# Shaping a nanobody against a streptococcal RelE/StbE toxin

Our target is an addiction module toxin of the RelE/StbE family, from Streptococcus: MDYKIIYYTGALETLVEIKECIINNFKSETSAKKVVDNIMQKISALEIFPEVGFDADERFGKTLDKRHKTRGLTIEKDYIALYFVNDEKKEVIITHIVSTRSDYVKLFK

Our binder starts as this nanobody: QLQLVESGGGLVQAGGSMRLSCAASRNTGNLQFGWHRQAPGKQRELVAKIYGSNPDYADSVKGRFTISRDNTKNTVYLQMNSLKVEDTAVYYCAAADKSEHQLYWGQGTQVTVSS

The site centers on a hydrophobic patch formed by target A45, I48, F49 and V52. Around it lie the target's charged K42, E47 and E51, its N-terminus, and a strand carrying L73 and T74. The nanobody meets this surface with its three CDR loops and with framework residues H36, R44, L46 and W105.

Numbering is sequential along each chain, with no antibody scheme, and residues belong to the binder unless I assign them to the target. Every structure here is modelled, and every verdict on binding is a prediction from that modelled interface, with nothing measured. Each step is compared with the baseline, meaning the best design so far.

## The loops around the hydrophobic patch

We begin with Y51->D/Q102->D, in CDR2 and CDR3. Predicted binding is essentially unchanged, so we keep the starting design. Y51 lies against target F49 and hydrogen-bonds to the backbone of target I48, while aspartate finds no lasting partner. Position 102 only grazes target V52 either way. L103 gains a backbone hydrogen bond to target K42, so gains and losses may cancel.

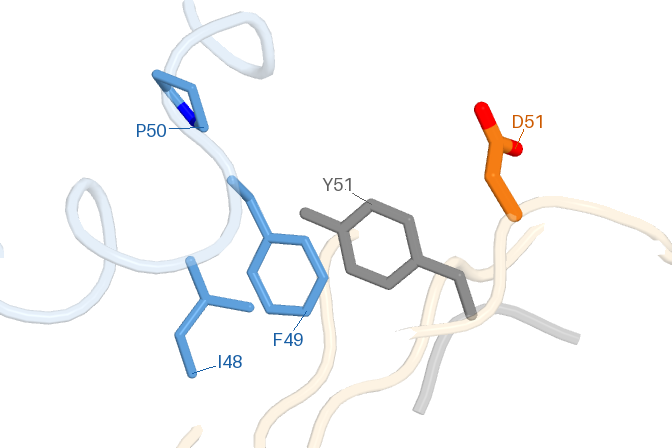
Y51->D beside target I48, F49 and P50, with the old side chain in gray, the new one in orange and target residues in blue. Here and below, any dashes link polar atoms that lie close in one sampled model; the text counts only contacts that most of the models share.

Next comes L103->W in CDR3, and the modelled interaction gets weaker. Leucine nestles among target A45, F49, V52 and L73. With tryptophan, the binder cannot be placed reliably, so we have no new contacts to inspect. The ring may simply be too bulky here, and we leave it behind.

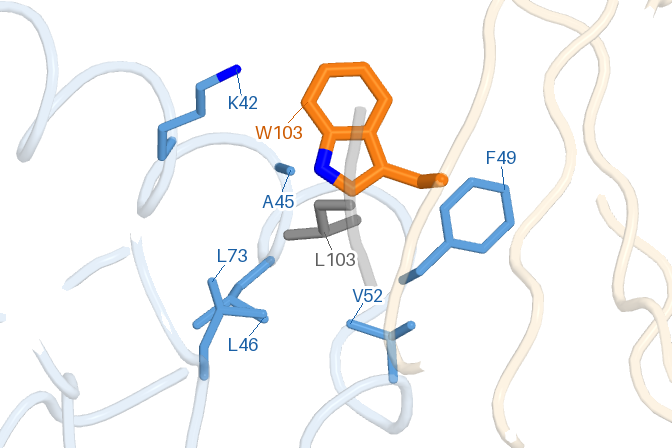
L103->W among target K42, A45, L46, F49, V52 and L73.

Now take Q32->P in CDR1. The calculation favors it, and it enters the baseline. Proline rests on target F49, as glutamine does. Around it, L46 reaches target E47 and K98 reaches target F49, while L103 leaves that ring and Y51 loses its bond to the target I48 backbone. A less polar side chain may suit this aromatic neighbor, though the mixed contact changes don't settle the cause.

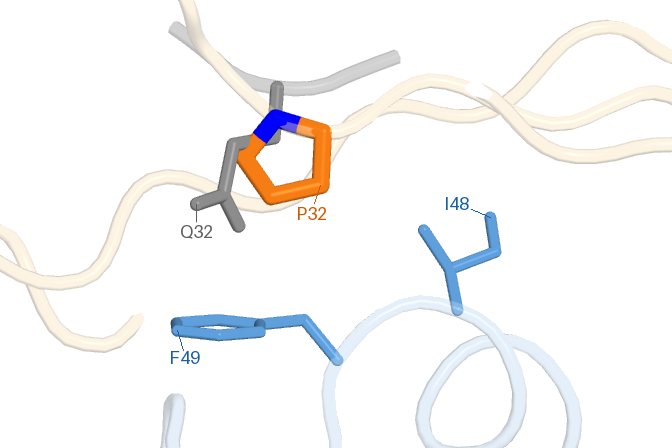
Q32->P next to target I48 and F49.

## The target's N-terminus and the K42 side

For Y57->L in CDR2, the predicted effect is negative, and tyrosine stays. Y57 makes a backbone-to-backbone hydrogen bond with target M1, whereas leucine has no persistent contact. Farther off, K98 loses a hydrogen bond to the target E51 backbone. Leucine has the same backbone atoms, so I infer that the tyrosine ring helps position this stretch of chain.

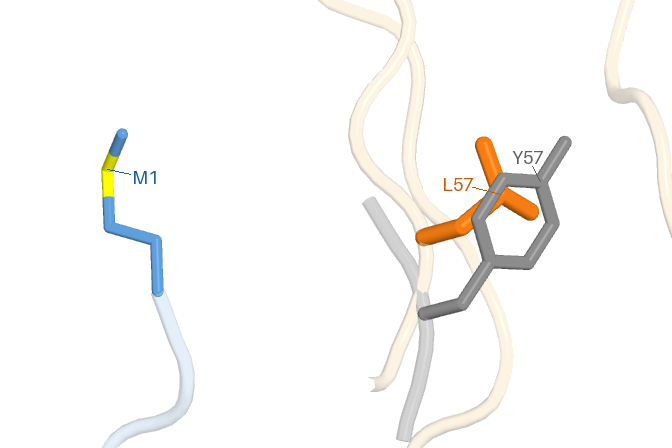
Y57->L with target M1.

Back in CDR3, L103->A improves predicted binding, and we carry it forward. Alanine gives up leucine's packing against target A45, L46, V52 and L73, and its backbone hydrogen-bonds to target K42. The whole pose shifts: H36 meets target E47, binder L46 meets target I48, and R44 lets go of target Q41. A small side chain plausibly lets the nanobody seat itself differently, which also fits the tryptophan result.

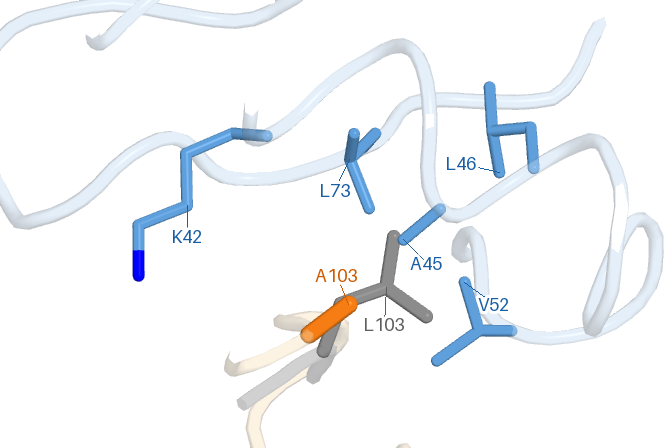
L103->A with target K42, A45, L46, V52 and L73.

The next step pairs CDR2 and CDR3 changes, D56->E/Y104->K. The modelled interaction gets much weaker, and neither is kept. The longer glutamate leans on target M1, which aspartate only brushes. Lysine loses tyrosine's faint contact with target K42, and A103's backbone bond to that residue disappears, as does packing on target E47 by H36 and on target F49 by Y51. Repulsion between the lysines is plausible, but we cannot separate the changes.

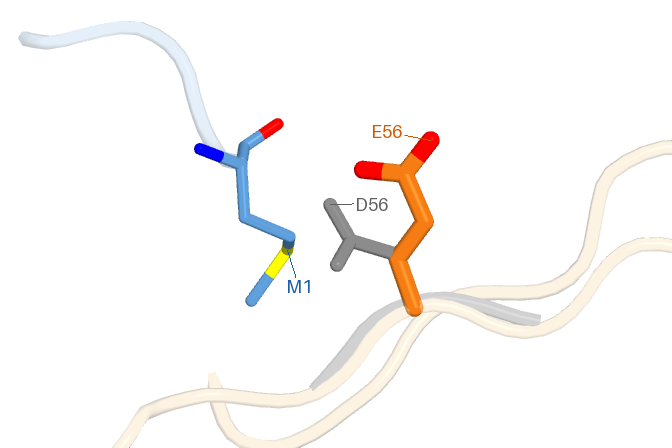
D56->E near target M1, with the old binder laid onto the new pose.

Another pair in those loops is D56->T/Q102->E. Its predicted effect is positive, and both changes join the baseline. Threonine makes no regular contact with the target. Glutamate retains glutamine's packing on target T74 and its hydrogen bond to the target E76 backbone, and adds a salt bridge to target K42. Meanwhile, K49 replaces Y51 in bonding to the target I48 backbone. The salt bridge is an attractive explanation, although removing an acid near target D2 could also help.

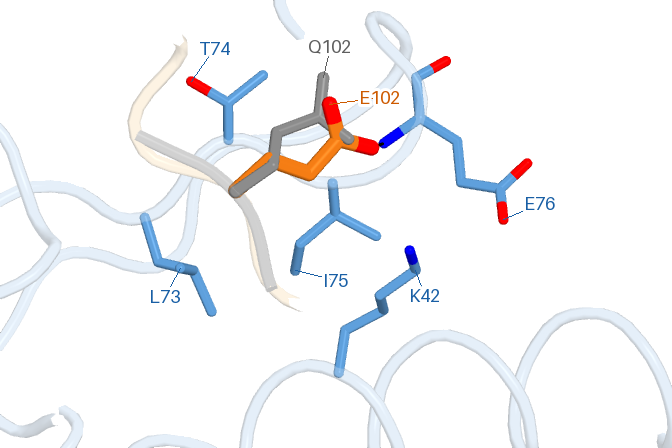
Q102->E with target K42 and the stretch from L73 to E76.

## CDR1 and the CDR3 contact with the strand

In CDR1, F33->M reduces predicted binding, so phenylalanine remains. Either side chain only skims target F49, and the contacts don't explain the difference. Perhaps the ring supports the nanobody's own structure.

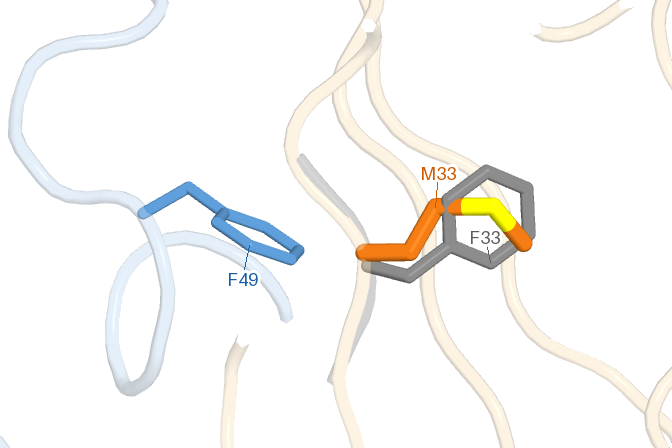
F33->M near target F49.

What about E102->L in CDR3? It is strongly disfavored by the calculation, and we keep glutamate. Leucine still lies against target T74, but its hydrocarbon side chain can neither pair with target K42 nor bond to the target E76 backbone. Nearby hydrogen bonds go too: H101 to target T74, A103 to target K42, and W105 to target S44. This single change suggests that glutamate's polar end helps hold the surrounding segment in place.

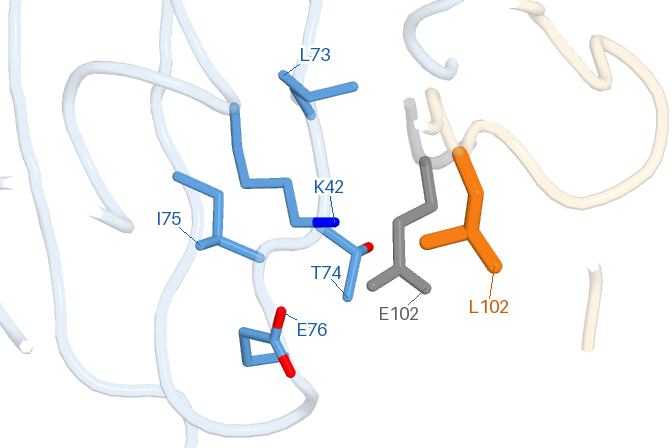
E102->L alongside target K42, T74 and E76.

With G29->A/F33->M, both in CDR1, the modelled interaction weakens and the baseline stands. Position 29 has no stable contact before or after, and position 33 remains at the fringe of target F49. Methionine is already disfavored alone, so all we learn about the alanine is that it doesn't rescue it.

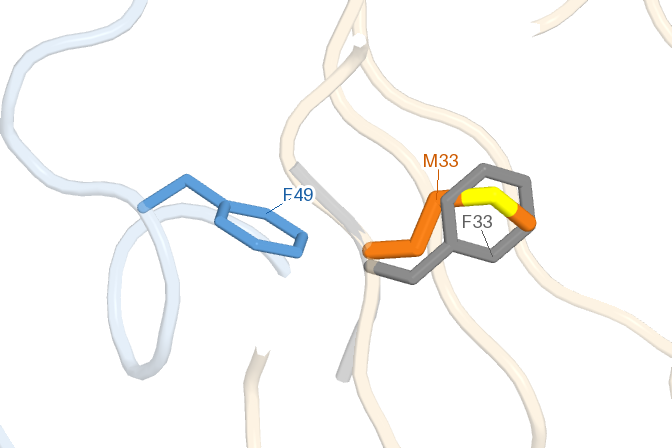
F33->M, from the paired change, beside target F49.

## Polar contacts at target I48 and K42

Turn to K49->L in CDR2. Predicted binding is reduced, and lysine is retained. Lysine both lies along target I48 and donates a hydrogen bond to its backbone. Leucine touches target I48 and F49 but cannot supply that bond, while H36 slips off target E47 and Y51 off target F49. Even beside a hydrophobic patch, a polar tip appears to be useful.

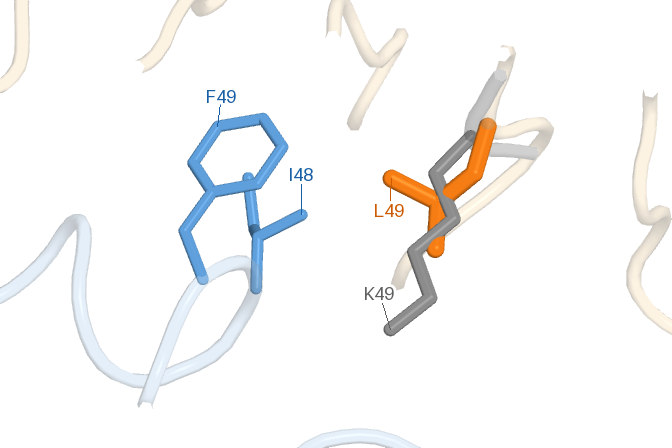
K49->L against target I48 and F49.

For K49->D/A103->D, spanning CDR2 and CDR3, the predicted effect is strongly negative, and we discard the pair. The baseline uses these positions to hydrogen-bond with target I48 and K42, and the variant has no dependable docking arrangement. Aspartate cannot replace lysine as a donor, and a charge at 103 may be costly near hydrophobic residues. Either change could be responsible.

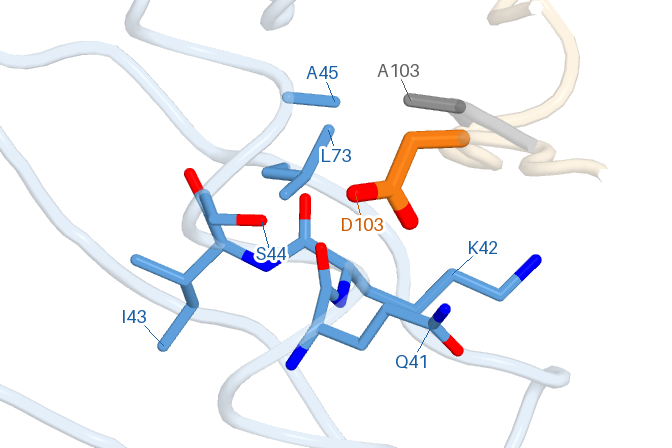
A103->D with target Q41 through A45 and L73, the variant laid onto the earlier design's pose.

One residue along, Y104->E is disfavored by the calculation, so tyrosine stays. Glutamate turns a glancing contact with target K42 into a salt bridge. However, H36 leaves target E47, L46 loses its backbone bond to target D2, and the bond to target I48 passes from K49 to Y51. With E102 already paired to that lysine, another acid may add too little to offset the disturbance.

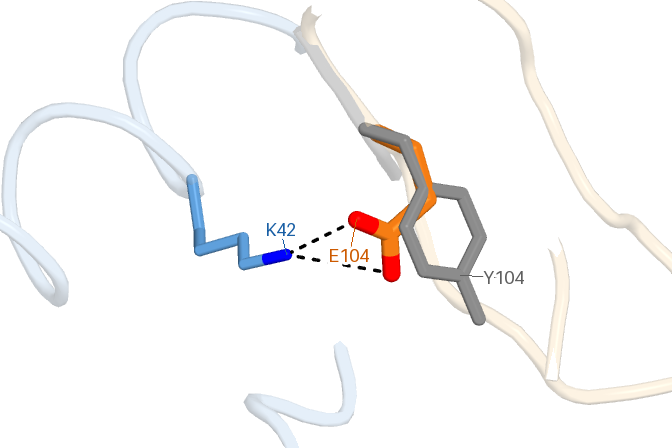
Y104->E beside target K42.

## Around target F49, E51 and V52

K98->H, in CDR3, leaves predicted binding about the same and is not adopted. Both side chains rest against target E51 and V52, with histidine offering a hydrogen bond to that glutamate in place of lysine's salt bridge. Apparently either polar partner will do.

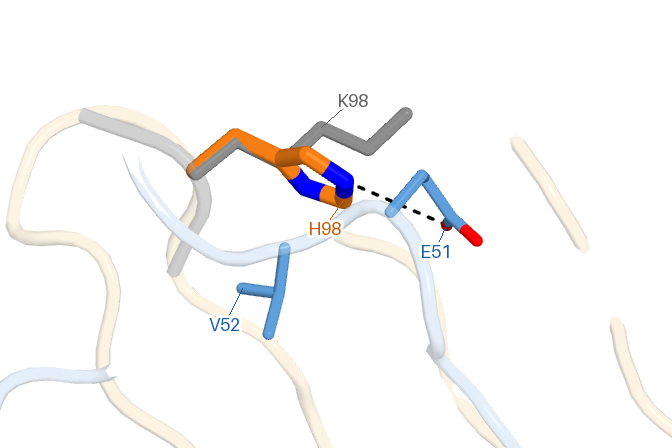
K98->H with target E51 and V52.

Returning to CDR1 with P32->M, we find a roughly neutral predicted effect, and proline keeps its place. Methionine extends beyond target F49 to reach target E51 and V52, but Y51 loses its hold on target F49 and E51. This looks like one residue taking over another's territory. It also suggests that proline's rigidity isn't essential.

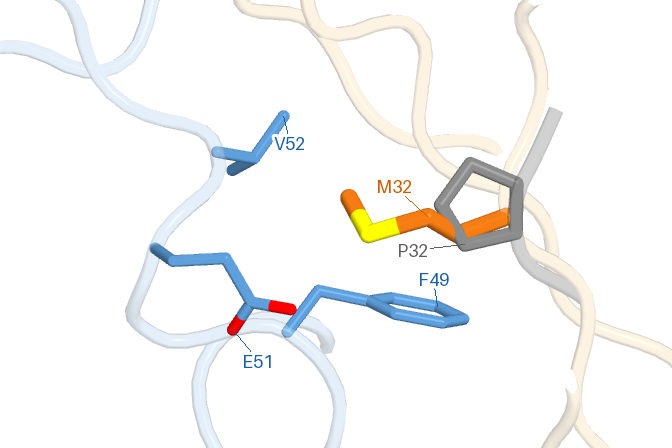
P32->M facing target F49, E51 and V52.

Now consider A96->G/E102->Q, both in CDR3. Predicted binding is greatly reduced, and the baseline holds. Without alanine's methyl group, close packing on target F49 and V52 fades to a light touch. Glutamine keeps contact with target T74 but loses the salt bridge to target K42 and the bond to the target E76 backbone. Both changes look costly, though this step cannot apportion the loss.

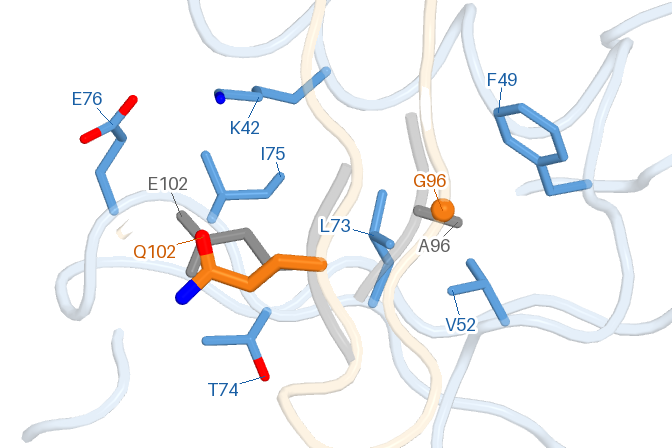
E102->Q and A96->G with target K42, F49, V52, T74 and E76.

## The CDR1 and CDR2 rim

With T28->S/L31->F in CDR1, the modelled interaction gets stronger, and the pair goes into the baseline. Neither position holds a contact with the target before or after, and elsewhere K98 merely loses its packing on target V52. The contacts don't account for this gain. An effect on loop shape is possible, but we can credit neither change alone.

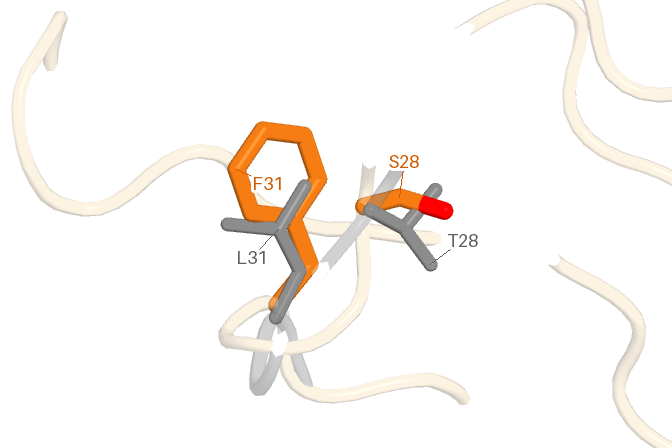
T28->S and L31->F, with no target residue close enough to be drawn.

In CDR2, Y51->S makes little difference to predicted binding, and we stay with tyrosine. Serine gives up the ring's packing on target F49 and E51, along with the hydrogen bond to that glutamate. K49 now touches target F49, which may compensate. As the earlier aspartate variant also suggests, a residue can look well engaged and still be replaceable.

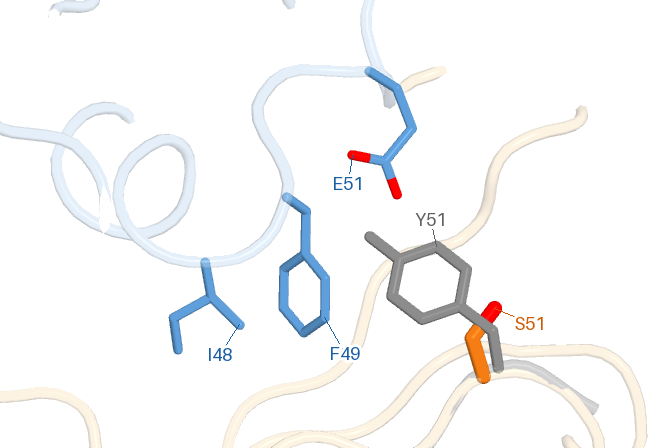
Y51->S near target I48, F49 and E51.

## The whole interface

The best design carries T28->S/L31->F/Q32->P/D56->T/Q102->E/L103->A. Its predicted binding is greatly improved over the start, and its interface is modelled with confidence.

Here is its sequence: QLQLVESGGGLVQAGGSMRLSCAASRNSGNFPFGWHRQAPGKQRELVAKIYGSNPTYADSVKGRFTISRDNTKNTVYLQMNSLKVEDTAVYYCAAADKSEHEAYWGQGTQVTVSS

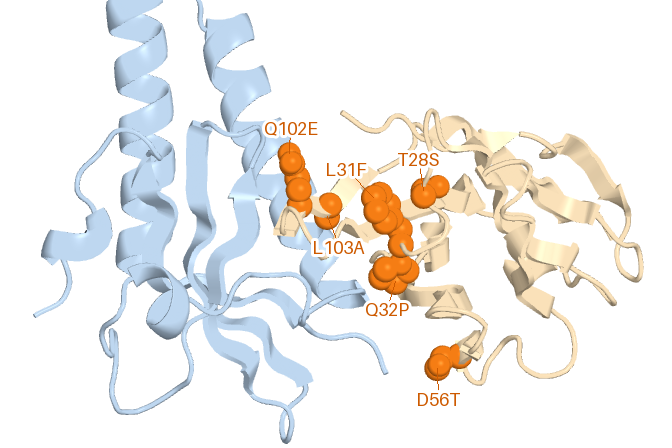
The whole final complex, with the target in pale blue, the binder in pale orange and side chains that differ from the start as orange spheres.

So what does this target want? On the side of target K42, the predictions favor glutamate at 102, reaching both that lysine and the target E76 backbone, followed by a small alanine at 103. H101 adds hydrogen bonds to the backbone of target V52, F54 and T74, although no step tests it.

Over the hydrophobic patch, the favored design uses compact nonpolar side chains: P32, A94 and A96 all meet target F49, with methionine tolerated at 32. Lysine is preferred at 49, probably for its bond to the target I48 backbone. The framework, also untested, completes the interface. H36 and W105 cover target I48, R44 pairs with target E47, and L46 holds the target's N-terminus.

The predictions leave some freedom at 51 and 98, and favor keeping F33, Y57 and Y104, along with the S28 and F31 pair, despite little direct side-chain contact. They argue against tryptophan at 103, leucine at 49 or 102, and the paired aspartates at 49 and 103. They also advise caution over a charge at 104 or glycine at 96. In these models, a new contact has to be weighed against what the rest of the interface gives up.